A cysteine near the N-terminus of the target, the PIR Superfamily Protein from Caudoviricetes, marked the middle of the site: its backbone paired with a strand of an 80-residue minibinder while its side chain met the binder's helix. All structures and binding effects described here were computed, not measured.

Target sequence: MKSCYSERPEMIQKLDDNSYAFNYNIEEVKKDDETYYECEQVIINESNINDDSIIRDVLLNNWDVNQQLKMVNDYFAYKLGLNKDEMCKTRYENFLDFRSKLKTSVTKSII

Starting binder sequence: QKLRRKIAEVEFGGVRFFPGSPFKLLPDGMVSLDFLDNKGELRRVIFRVPPVDSEKFDKEVLKKAKKLIKLILKSDELRQ

A model of the two together, with the target as the first chain:
């Protein structure tokens, strides 16, 4: 969900006893002498979080299980020469890049 | 219900609040409020209210929300 903060948000914010907000792609926006922050927000409906649960939930918010399986299968078909569409490679590389950056960010914030 | 309806009837340049959607007070003292933008997409604003008497709190929440939502909608129009 696209969210806007009046001040720079933390990457992880507790919402209540059973949920957290994960905020990424945080950008400062200046408009009419005001400053606000735009980000993508994922709600994690868990009372106890760790690196792995956050990464899983954020990935599932962007790509459901079927979409993730399809990207992997399409990439293997591309590597085997069974699918010639270059987007099979690009989609999977974008996913891996997102996951790698996400994992780095989450590890730094929790530790 | 009438108070929630009254809040939901506040328009911000063609934006509608959800009828009966309250703002949420977060553990860190921020306020969260959901709204529908001009495209009908669900958006969220999260903000602090300046320290005020409890009697003025709801008014300051609405004032800050209106200001922030107006800025967001104006920014979205300029991006198109």

At the start, binder Arg44 and Ile46 made backbone hydrogen bonds along the target's Cys4–Ser6 stretch. On one side, the binder's helix lay against target Lys31, Glu34 and Tyr36; on the other, binder Leu26 and Pro27 rested on target Leu15. Every edit below was made in the binder.

The first candidate, Met30Lys/Arg48Tyr/Ile72Asp/Asp76Glu, showed greatly reduced predicted binding and could not be placed reliably on the target. Binder Ile72 had packed against target Cys4 and Tyr36, a nonpolar setting probably unsuited to a carboxylate. The edits also replaced Met30, which lay on target Tyr5 and Glu7, and Arg48, the salt-bridge partner of Glu7, so no single cause could be assigned.

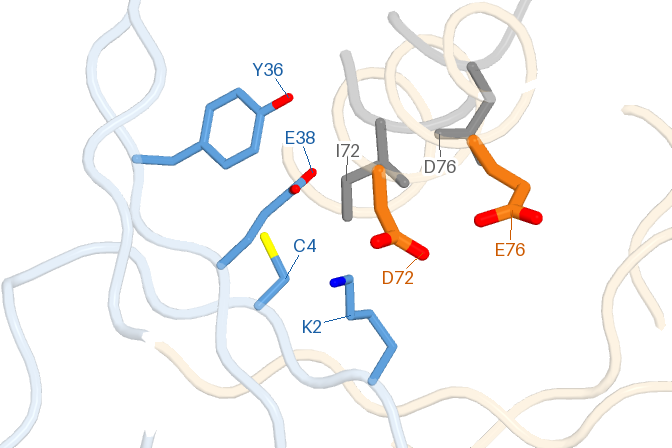
Ile72Asp/Asp76Glu near target Lys2, Cys4, Tyr36 and Glu38, with old side chains gray, new ones orange and target residues blue. In every panel, a dashed line is a polar contact in that particular model; only those that persist from model to model count as bonds in the text.

Following Arg44Ser/Ser75Met, the complex showed essentially unchanged modelled binding. In the binder's strand, Ser44 kept the backbone bond to target Cys4 but lost arginine's contacts with Met1, Ser3 and Gln41. In the helix, Met75 reached target Lys31, so a gain may have offset a loss. The starting design was retained.

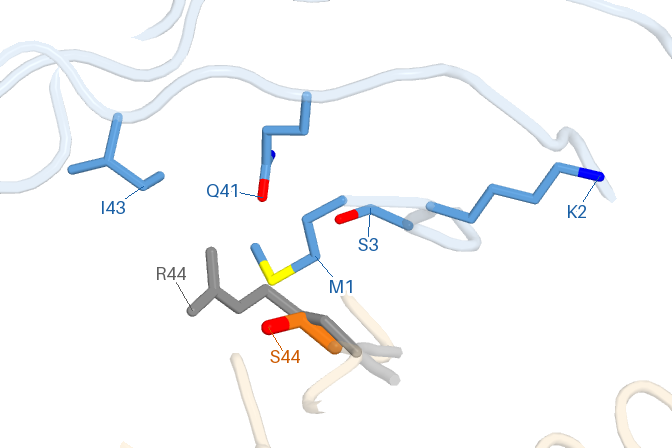
Arg44Ser near target Met1, Ser3 and Gln41.

The Ala65Phe/Lys67Arg candidate was predicted to bind less strongly than the best design so far. Binder Arg67 preserved the salt bridge to target Glu34, and helix position 65 stayed off the target. Hydrogen bonds to target Gln13 and Ser6 disappeared elsewhere while other contacts formed, leaving no clear explanation.

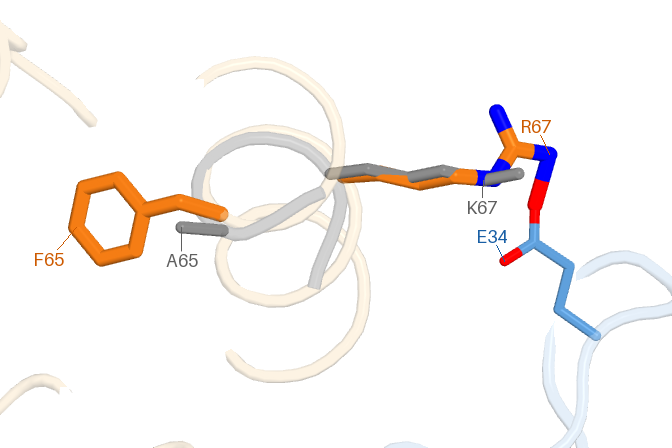
Ala65Phe/Lys67Arg with target Glu34.

The Phe47Tyr/Lys64Arg candidate showed little change in predicted binding and was not kept. Both binder positions had only grazed target Ser6; Tyr47 still did, and Arg64 made no lasting contact. Conservative edits at such marginal positions probably had little to act on.

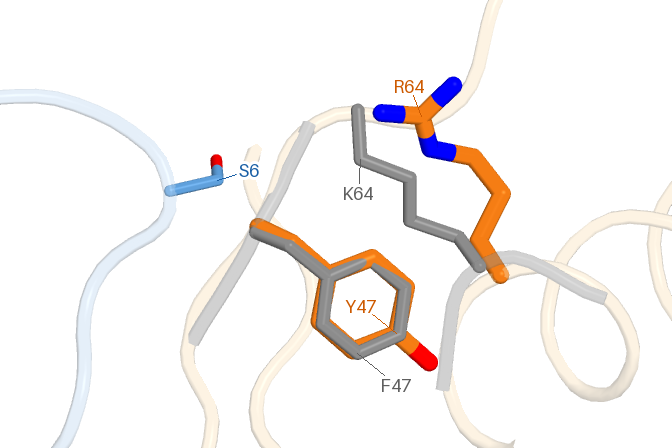
Phe47Tyr/Lys64Arg near target Ser6.

After Asp28Gln/Arg44Leu, modelled binding was severely impaired, and the binder's position became uncertain. Binder loop residue Asp28 had hydrogen-bonded to target Gln13, and Arg44 to Gln41. Leucine cannot make the latter bond, but neither could the serine tolerated earlier, so that loss alone seemed an insufficient explanation.

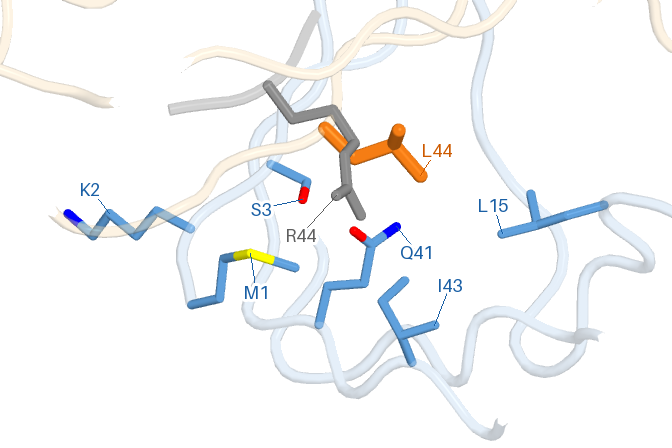
Arg44Leu near target Met1, Ser3, Gln41 and Ile43.

Lys67Arg/Ser75Met was predicted to bind more strongly and became the best design so far. Binder Ser75 had scarcely reached target Tyr36, whereas Met75 lay against Val29, Lys31 and Tyr36, and binder Leu78 now met Lys31 too. Arg67 maintained the Glu34 salt bridge. A long, flexible, nonpolar side chain plausibly filled space that serine left open, although neither edit was tested alone.

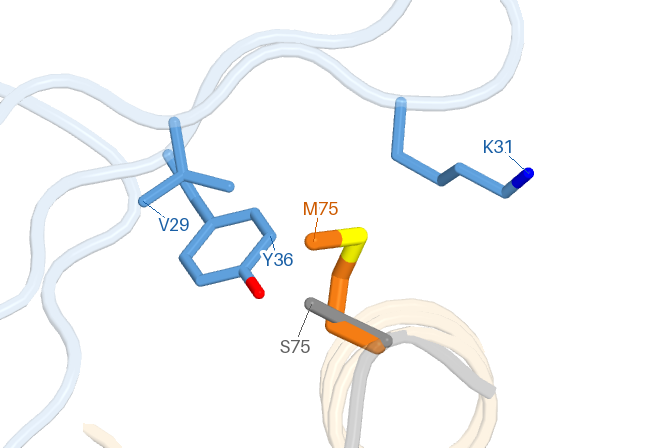
Ser75Met near target Val29, Lys31 and Tyr36.

The Met30Arg/Arg44Ser/Phe47His/Ile72Phe candidate showed much weaker predicted binding, with no dependable placement. Ser44 had been tolerated before, which cast suspicion on the other edits. Phenylalanine may have crowded target Cys4 and Tyr36, and a charge at binder position 30, near target Glu7, may have been disruptive.

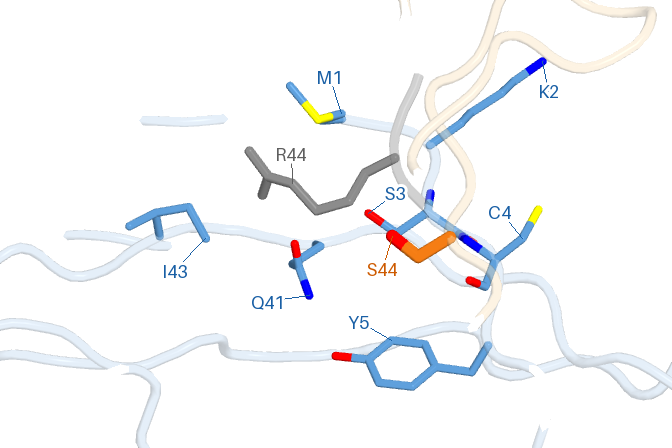
Arg44Ser near target Met1, Ser3, Cys4 and Gln41, with the candidate laid onto the earlier design's pose.

Following Leu71Phe/Ile72Val, the complex showed improved modelled binding, and both edits were carried forward. Binder Phe71 retained leucine's contacts with target Lys31 and Tyr36 and reached Val29 in place of Glu34. The smaller Val72 stayed on Cys4 but left Tyr36. The ring probably suited this patch of aromatic and aliphatic carbon, with valine perhaps making room for it.

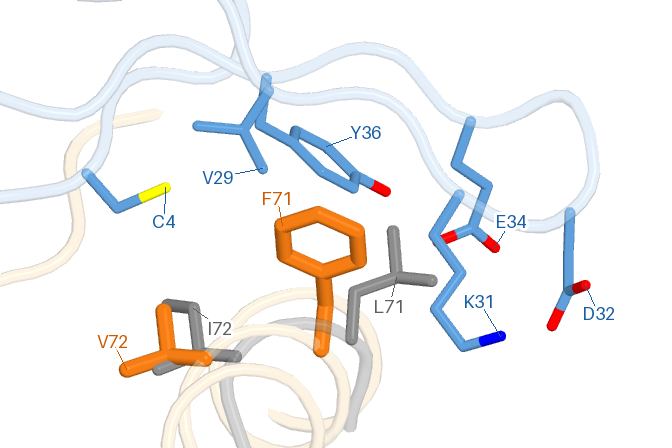
Leu71Phe/Ile72Val near target Cys4, Val29, Lys31 and Tyr36.

Lys24Met/Arg67Met was expected to bind about as strongly as the best design so far, which stayed in place. The binder lost its salt bridges from Lys24 to target Asp16 and from Arg67 to Glu34, and the methionines made almost no contact. These charge pairs apparently contributed little, as is common for those exposed to water.

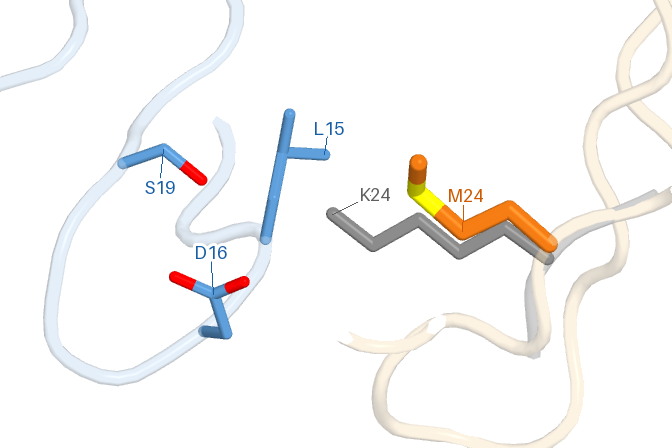
Lys24Met near target Leu15 and Asp16.

The Pro27Met/Arg43Pro/Arg67Lys/Leu68Gln candidate showed sharply reduced predicted binding and yielded no trustworthy complex. Proline lacks an amide hydrogen and could have distorted the binder strand that paired with the target. Glutamine also put a polar group where Leu68 had lain on target Tyr36. The effect of replacing Pro27, beside target Leu15, could not be separated from these.

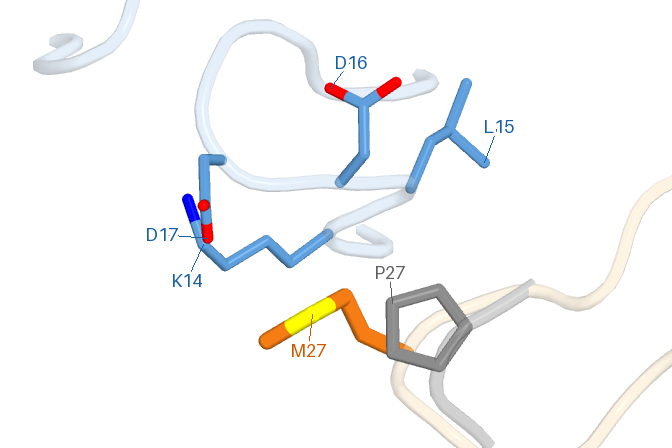
Pro27Met near target Lys14, Leu15 and Asp16.

With Arg44Val/Ile46Val, modelled binding remained about the same, and the edits were not adopted. Binder Val44 lost target Gln41 and Ile43 but kept its packing on Met1 and Ser3 and its backbone bonds to Lys2 and Cys4. Val46 reproduced isoleucine's contacts with Cys4, Tyr5 and Ser6. Valine favors strands, which may have helped preserve the pairing.

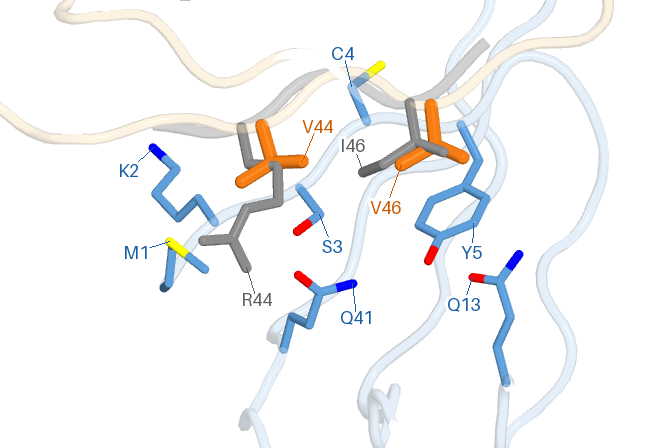
Arg44Val/Ile46Val along target Met1 to Tyr5.

Arg48His/Met75Arg was predicted to bind far less strongly than the best design so far. Binder His48 lost the salt bridge to target Glu7. Arg75 gained one to Glu38 but no longer packed on Lys31. The new charge pair evidently did not compensate, perhaps because it brought a positive charge into a patch better served by methionine.

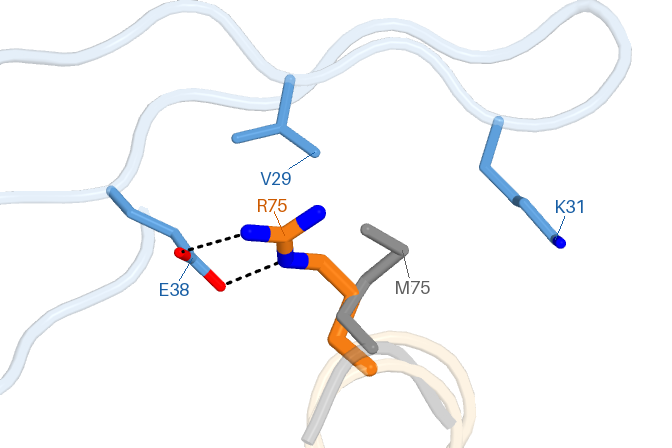
Met75Arg near target Val29, Lys31 and Glu38.

The Arg44Tyr/Arg67Leu candidate showed a large drop in predicted binding. Binder Tyr44 held only target Ser3 and the backbone of Cys4, giving up Met1, Lys2, Gln41 and Ile43. Leu67 lost Glu34, but methionine had done so without evident cost, so a poor fit of the bulky ring at position 44 was the likelier cause.

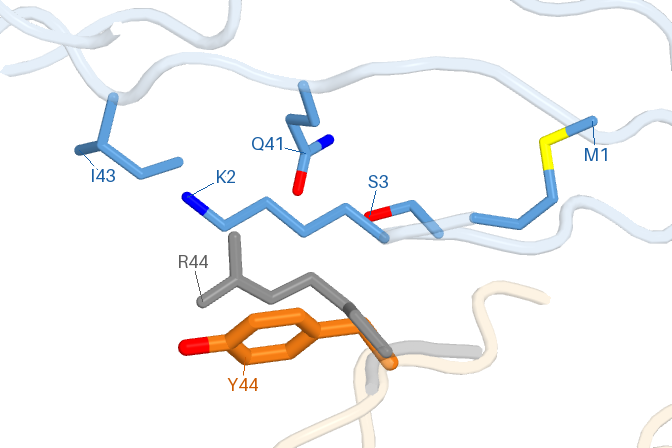
Arg44Tyr near target Met1, Lys2, Ser3 and Gln41.

Following Leu42Ile/Arg44Ile, the complex showed impaired modelled binding. Binder Ile42 still touched target Met1. Ile44 made the packing contacts that valine had made but lacked the backbone bond to Lys2, suggesting that the paired strands had loosened at that end. Either edit could have been responsible.

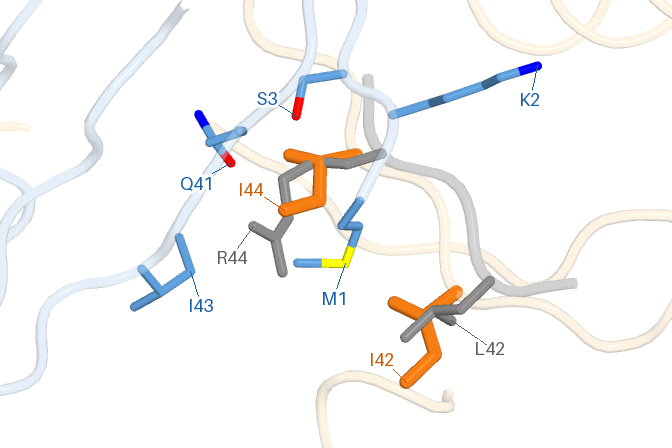
Leu42Ile/Arg44Ile near target Met1, Lys2 and Ser3.

Leu42Phe/Arg43Glu/Arg48Lys/Arg79Lys was expected to bind less strongly than the best design so far. Binder Glu43 turned a like-charge contact with target Lys2 into a salt bridge, and Phe42 stayed on Met1. However, Lys48 touched Glu7 without forming a salt bridge, and Lys79, still paired with Glu38, approached the positive Lys2. Binder Asp28 also lost target Gln13. These changes may have outweighed the new charge pair.

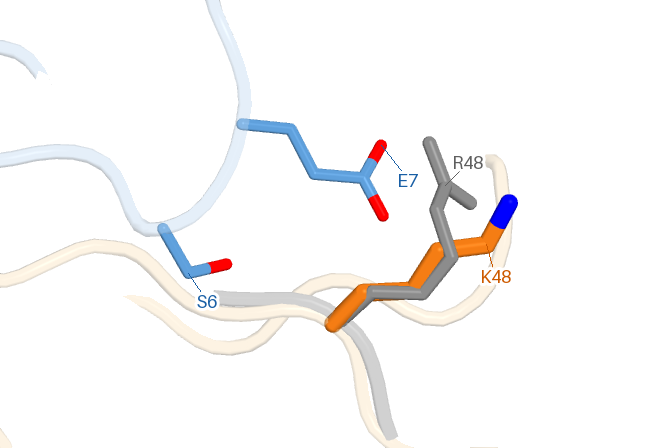
Arg48Lys near target Ser6 and Glu7.

The Pro27Leu/Asp28Gly/Lys74Arg/Glu77Ala candidate showed improved predicted binding and was carried forward. Binder Pro27 had rested only on target Leu15; Leu27 spanned Lys14, Leu15 and Asp16 and made a backbone hydrogen bond with Leu15. Leucine has the amide hydrogen that proline lacks, and Gly28, despite losing Gln13, may have let the loop adjust. Arg74 kept the Asp32 salt bridge and packed on Lys31 despite their like charges, while Ala77 stayed off the target. No edit was isolated.

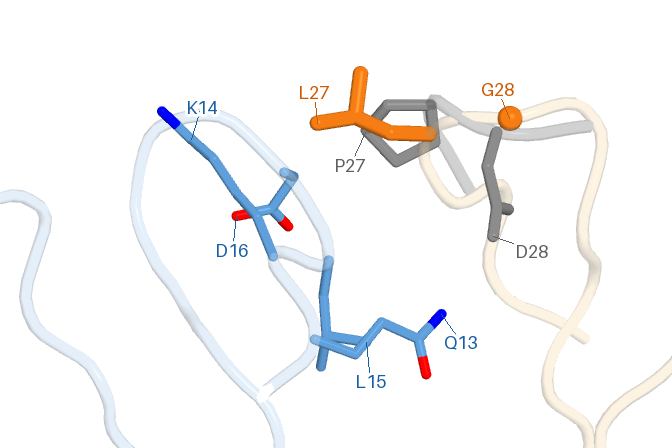
Pro27Leu/Asp28Gly near target Gln13, Lys14, Leu15 and Asp16.

This candidate was the best overall. It carried Pro27Leu/Asp28Gly/Lys67Arg/Leu71Phe/Ile72Val/Lys74Arg/Ser75Met/Glu77Ala and was predicted to bind far better than the start, through a confidently modelled interface.

Final binder sequence: QKLRRKIAEVEFGGVRFFPGSPFKLLLGGMVSLDFLDNKGELRRVIFRVPPVDSEKFDKEVLKKAKRLIKFVLRMDALRQ

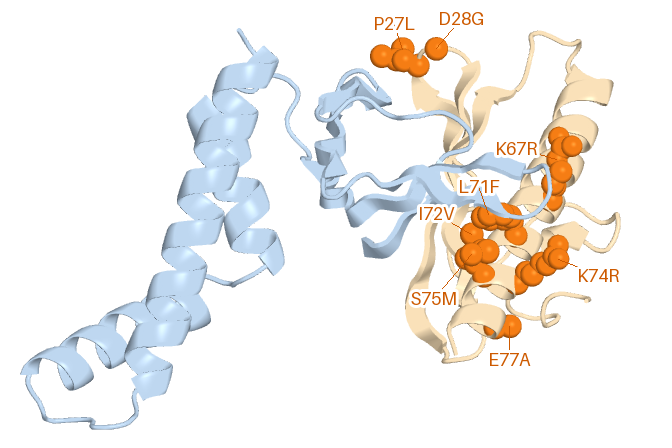
The whole final complex, with the target pale blue, the binder pale orange and side chains that differ from the start as orange spheres.

Overall, the predictions favored an intact binder strand paired with the target's N-terminal strand, with arginine or valine at position 44 and isoleucine or valine at 46. They favored nonpolar helix residues over target Cys4, Val29, Lys31 and Tyr36: Leu68, an aromatic ring at 71, a compact aliphatic residue at 72 and methionine at 75. Leucine at 27, followed by glycine, suited the target's Leu15 strand. Met30 on target Tyr5 and Arg48 beside Glu7 appeared worth keeping, whereas the salt bridges to Asp16 and Glu34 seemed dispensable. The changes to avoid, each inferred from combined edits, were charges at 30, 72 or 75, a polar residue at 68, proline in the pairing strand, leucine or isoleucine at 44, and aromatic bulk at 44 or 72.